Student: A tryptophan sits on one of the helices of our target, the ribonuclease VapC from Alphaproteobacteria. How does the starting nanobody meet it?

Target: MIVDTNVLVRAWSGDDERQALQARSQITAAERVFVSNTALCEFVWVARQIYRQKRVDIAQAIRLLIADERIIVDRPAIEEGLAFLDAGGDFADGVIEFEGRKLGGDTFVTFDKRAASIIRAKGRECVLLSAD

Starting nanobody: EVQLVESGGGLVQPGRSLTLSCAASGSTSSRYIMGWYRQAPGKQRELVAAIVYDIIHYADSVKGRFTISRDNAKNSIYLQMNSLRPEDTALYYCARSIRRGSDDYYWGQGTQVTVSS

Tutor: That is target Trp45. Binder Ile33 and Val52 rest against it, and the CDR3 loop makes backbone hydrogen bonds with it. All structures and effects on binding here come from computation, not experiment. Residues are numbered sequentially along each chain, not by an antibody scheme.

Student: The first trial gives the binder asparagine in place of His57, leucine in place of Arg100 and aspartate in place of Gly101. Does that raise binding?

Tutor: It doesn't; predicted binding falls sharply. His57 hydrogen-bonds to target Asp15, and Arg100 pairs with target Glu42. The variant has no reliable pose, so blaming either loss is only an inference.

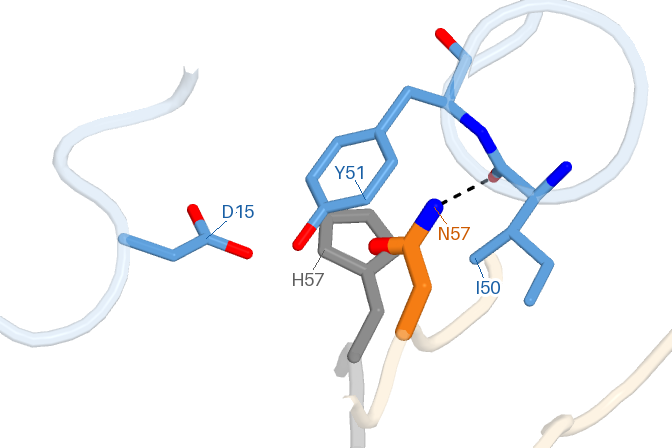
Asparagine (orange) in place of binder His57 (gray), with target Asp15, Ile50 and Tyr51 (blue). These views use one predicted model apiece and draw its polar contacts as dashes; the text goes by what most predictions agree on, which may be fewer bonds.

Student: How would you classify binding with arginine in place of Tyr53, proline in place of Arg100 and methionine in place of Gly101?

Tutor: Increased, by prediction, making this the running best. Pro100 gives up the salt bridge to target Glu42, but Arg53 forms one where tyrosine offered a hydrogen bond. Met101 trades a backbone hydrogen bond for packing against target Cys41, Glu42 and Trp45, plausibly covering surface that glycine cannot.

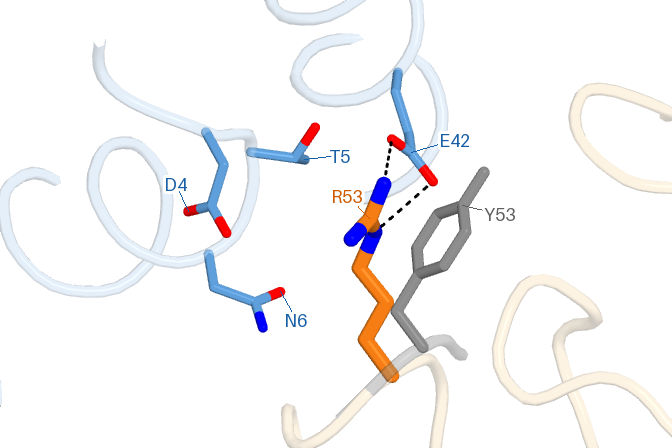
Arginine in place of Tyr53, with target Asn6 and Glu42.

Student: Is the binder tighter or looser with methionine in place of Ala50, alanine in place of Arg53 and isoleucine in place of Met101?

Tutor: Much looser, as modelled. Alanine cannot keep the salt bridge, and Met50 may crowd target Ile50, but there is no dependable pose to confirm a cause.

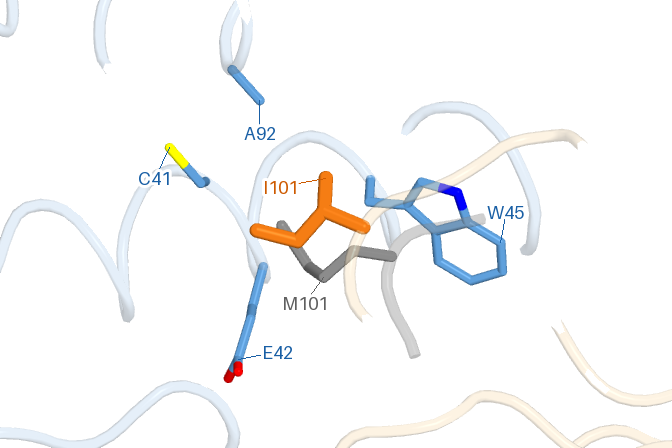
Isoleucine in place of Met101, with target Cys41, Glu42 and Trp45.

Student: Would leucine in place of Ile33, aspartate in place of Arg53 and threonine in place of Ile98 be a gain or a loss?

Tutor: A predicted loss. Leu33 keeps target Trp45 and Ile50 but lets go of Gln49. Asp53 loses the salt bridge and may be repelled by target Glu42. Position 98 makes no lasting contact either way.

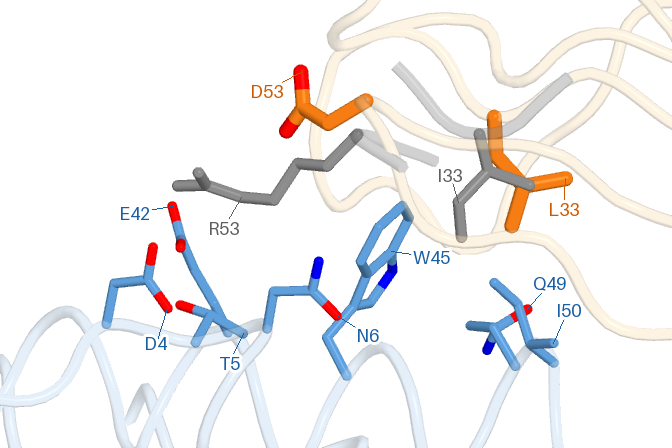
Leucine in place of Ile33 and aspartate in place of Arg53, with target Glu42, Trp45 and Gln49.

Student: Is a variant with isoleucine in place of Ala50, glutamine in place of Asp54 and threonine in place of Tyr105 the better binder?

Tutor: No, predicted far worse. The original residues touch target Ile50, Arg10 and Gln49, respectively. Threonine may be too short to keep tyrosine's hydrogen bond, though the variant cannot be placed with confidence.

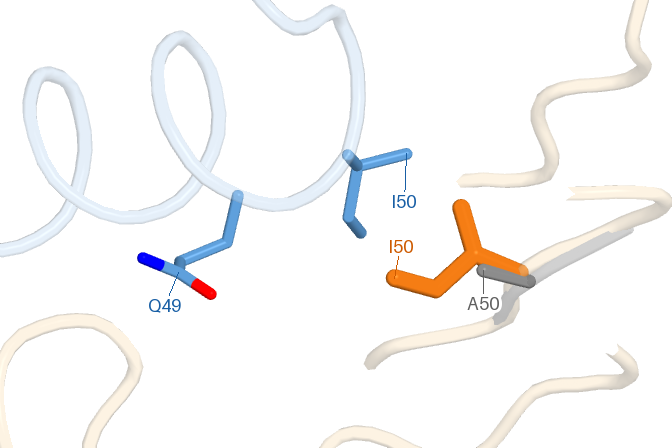
Isoleucine in place of Ala50, laid onto the earlier pose, with target Gln49 and Ile50.

Student: Is it neutral to put serine in place of Arg31, glycine in place of Ala50 and threonine in place of Ile55?

Tutor: No, it's predicted to be detrimental. Thr55 gains a hydrogen bond to target Asn6 but loses packing against Val9 and Val46, while Gly50 only grazes target Ile50. Lost nonpolar contact is the likely cost, since position 31 is marginal in both forms.

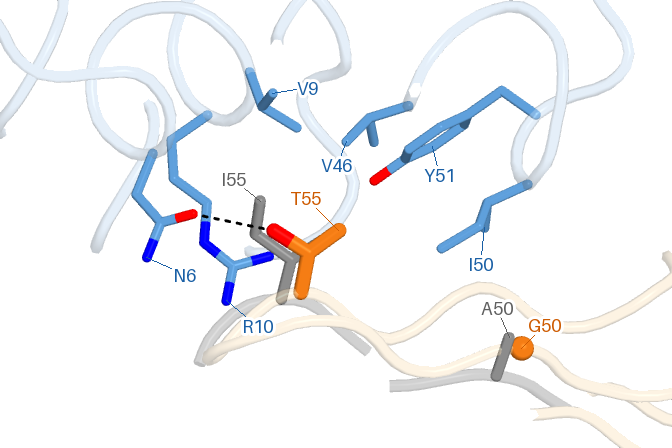
Threonine in place of Ile55 and glycine in place of Ala50, with target Asn6, Val9, Val46 and Ile50.

Student: Does binding rise with tryptophan in place of Val52, tyrosine in place of His57 and lysine in place of Asp104?

Tutor: It does in the prediction, and this becomes the running best. Where valine only brushed the target, Trp52 lies against its Thr5, Glu42, Trp45 and Val46. That broad ring probably outweighs two lost hydrogen bonds, from position 57 to target Asp15 and from binder Asp103 to target Gln49. Lys104 has no stable contact.

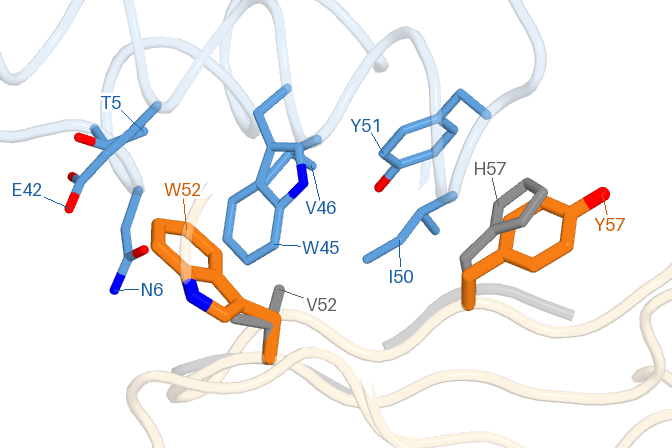
Tryptophan in place of Val52 and tyrosine in place of His57, with target Thr5, Glu42, Trp45 and Tyr51.

Student: How would you classify binding with leucine in place of Ile33, asparagine in place of Arg53 and threonine in place of Pro100?

Tutor: Greatly decreased, as computed. Leu33 again loses target Gln49, and uncharged Asn53 cannot form the salt bridge to target Glu42. Thr100, like proline, just skims target Trp45, so the other two mutations seem likelier causes.

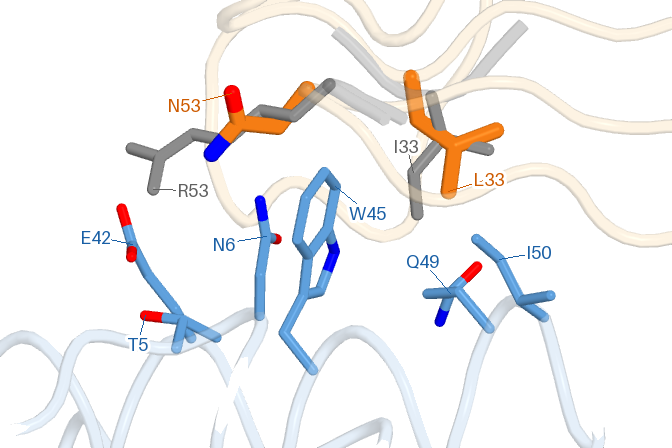
Leucine in place of Ile33 and asparagine in place of Arg53, with target Glu42, Trp45 and Gln49.

Student: Is binding tighter or looser with leucine in place of Ile55, tyrosine in place of Arg99 and histidine in place of Ser102?

Tutor: Neither; predicted affinity is about the same, so the running best stays. Leu55 keeps target Val9 and Arg10, though not Asn6. His102 retains the backbone hydrogen bond to target Trp45, which position 99 still hardly touches. The backbone bond to target Arg10 passes from binder Asp54 to Ile56, and binder Lys63 bonds to the backbone of target Asp15.

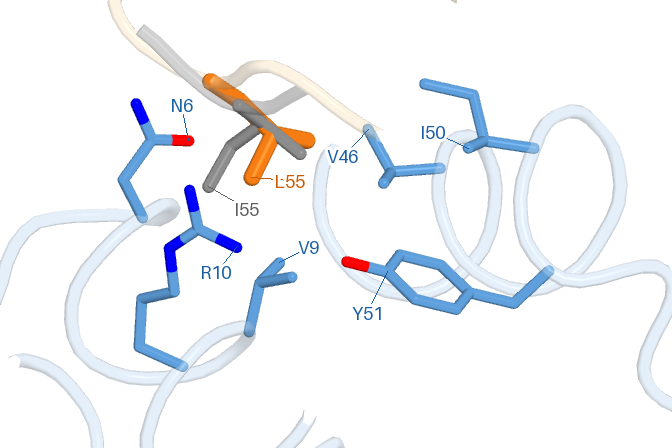
Leucine in place of Ile55, with target Asn6, Val9 and Arg10.

Student: Would tyrosine in place of Arg53, histidine in place of Tyr57 and threonine in place of Ser97 be a gain or a loss?

Tutor: A predicted gain, and the new running best. His57 restores the hydrogen bond to target Asp15, Thr97 with its extra methyl settles against target Trp45, and binder Asp54 gains a salt bridge to target Arg10. Tyr53 makes no steady contact, so the salt bridge to target Glu42 appears dispensable here.

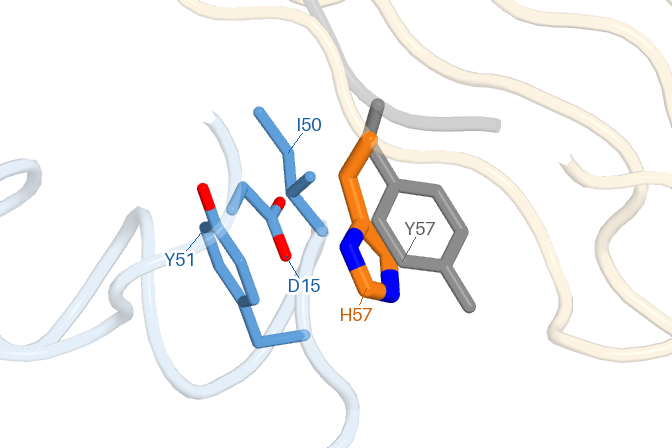
Histidine in place of Tyr57, with target Asp15, Ile50 and Tyr51.

Student: Is the binder better with leucine in place of Ile33, valine in place of Trp52 and tyrosine in place of His57?

Tutor: No, predicted much worse. Val52 holds only target Trp45, Leu33 loses target Gln49, and Tyr57 loses target Asp15. Binder Asp54 also releases target Asn6 and Arg10. New contacts from binder Tyr53 and Ile55 apparently cannot compensate.

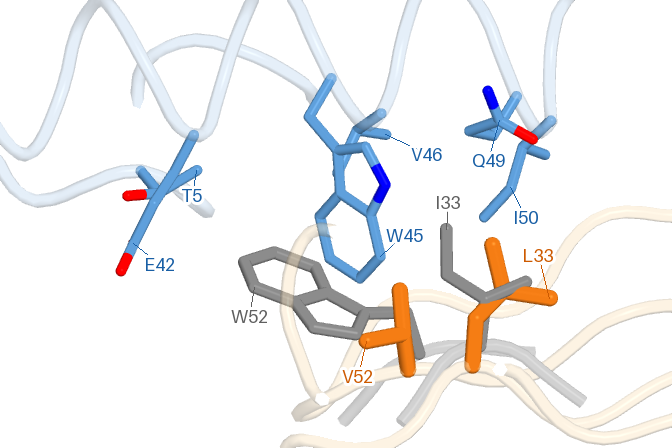
Valine in place of Trp52 and leucine in place of Ile33, with target Glu42, Trp45, Val46 and Gln49.

Student: Is it neutral to put asparagine in place of Ile56, methionine in place of His57 and tryptophan in place of Met101?

Tutor: No, it's computed to be highly detrimental. No trustworthy pose emerges. Methionine cannot reproduce histidine's bond to target Asp15, and a rigid ring at 101 may fit poorly beside target Trp45, but these explanations are conjecture.

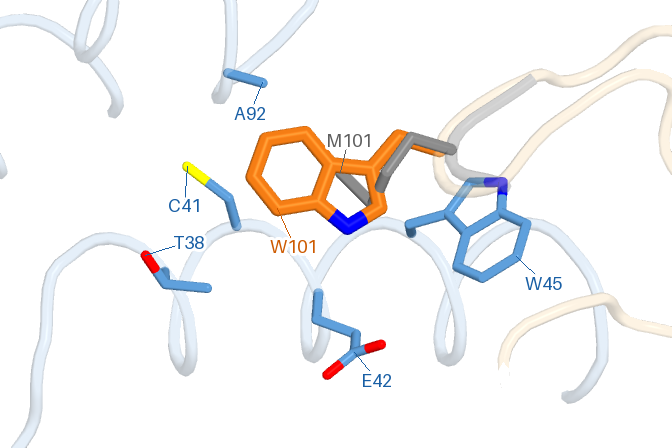
Tryptophan in place of Met101, with target Cys41, Glu42 and Trp45.

Student: Does binding rise with glutamate in place of Trp52, tyrosine in place of Met101 and methionine in place of Ser102?

Tutor: It doesn't; it is predicted to drop steeply. Trp52 and Met101 both press on target Glu42 and Trp45. Glutamate would remove a ring and bring like charges together, although the variant's placement is too uncertain to show this.

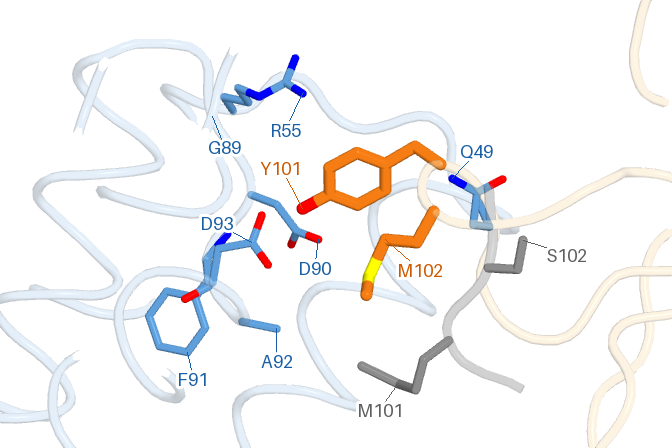
Tyrosine in place of Met101 and methionine in place of Ser102, laid onto the earlier pose, with target Gln49, Phe91 and Ala92.

Student: How would you classify binding with glutamate in place of Arg31, valine in place of Ile56 and leucine in place of Ser102?

Tutor: Strongly decreased in the prediction, with no convincing pose. The contacts don't explain it: Arg31 and Ile56 scarcely meet the target, and Ser102 makes a backbone bond that histidine preserves.

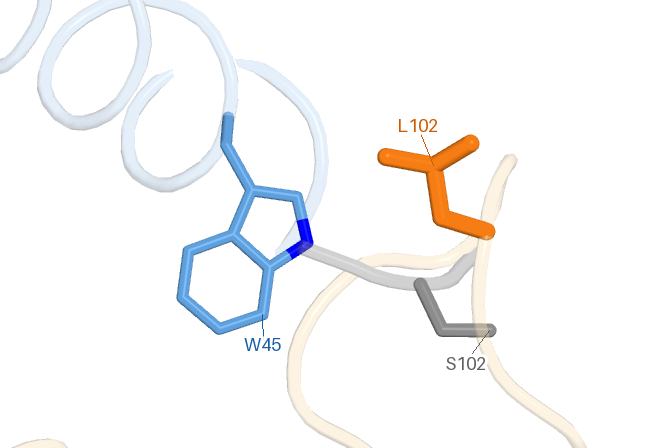
Leucine in place of Ser102, laid onto the earlier pose, with target Trp45.

Student: Is the binder tighter or looser with glycine in place of Pro100, glutamate in place of Asp103 and glutamate in place of Tyr105?

Tutor: Far looser, as modelled. Glu105 lacks tyrosine's hydrogen bond to target Gln49. The unchanged binder Met101 also loses its packing, while binder Arg99 now leans on target Trp45. This suggests that CDR3 rearranges, perhaps because flexible glycine replaces rigid proline.

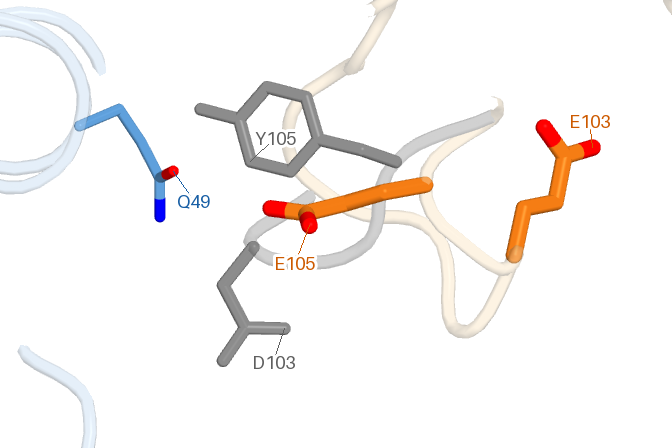
Glutamate in place of both Asp103 and Tyr105, with target Gln49 and the old binder laid onto the new pose.

Student: Would serine in place of Asp54, glycine in place of His57 and glycine in place of Met101 be a gain or a loss?

Tutor: A predicted loss. Ser54 keeps the backbone bond to target Arg10 but forfeits the salt bridge and the bond to target Asn6. Lacking side chains, the glycines make only glancing contact with target Ile50 and Trp45, probably leaving nonpolar surface uncovered.

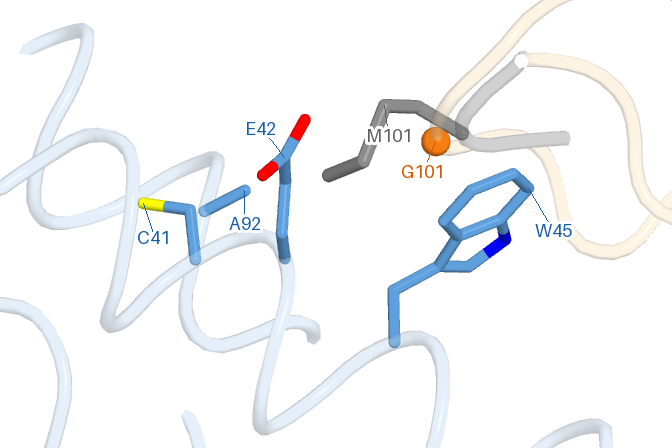
Glycine in place of Met101, with target Cys41, Glu42 and Trp45.

Student: Which design is best overall?

Tutor: The one from the tenth trial, predicted to bind far better than the start. It carries Trp52, Thr97, Pro100, Met101 and Lys104, with Tyr53 and His57 restored.

Final nanobody: EVQLVESGGGLVQPGRSLTLSCAASGSTSSRYIMGWYRQAPGKQRELVAAIWYDIIHYADSVKGRFTISRDNAKNSIYLQMNSLRPEDTALYYCARTIRPMSDKYYWGQGTQVTVSS

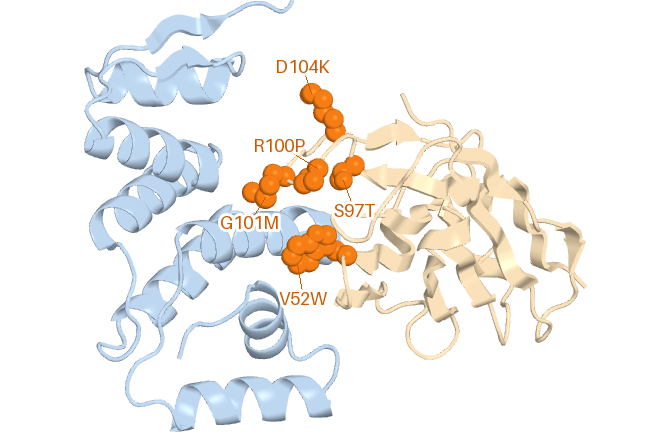
The final complex, with the target pale blue, the binder pale orange and side chains that differ from the start as orange spheres.

Student: What does this target want from a binder?

Tutor: The predictions favor surrounding target Trp45 with a large aromatic at binder position 52, a flexible methionine at 101, and branched Ile33 and Thr97. They also favor a nonpolar side chain at 55 against target Val9, and a small alanine at 50 against target Ile50. The preferred polar partners are Asp54 for target Asn6 and Arg10, His57 for target Asp15, and Tyr105 for target Gln49.

No mutation is tested alone, so each preference is an inference. With that caution, the predictions favor avoiding leucine at 33, bulk at 50, a small or acidic residue at 52, glycine at 100, and either glycine or a large ring at 101.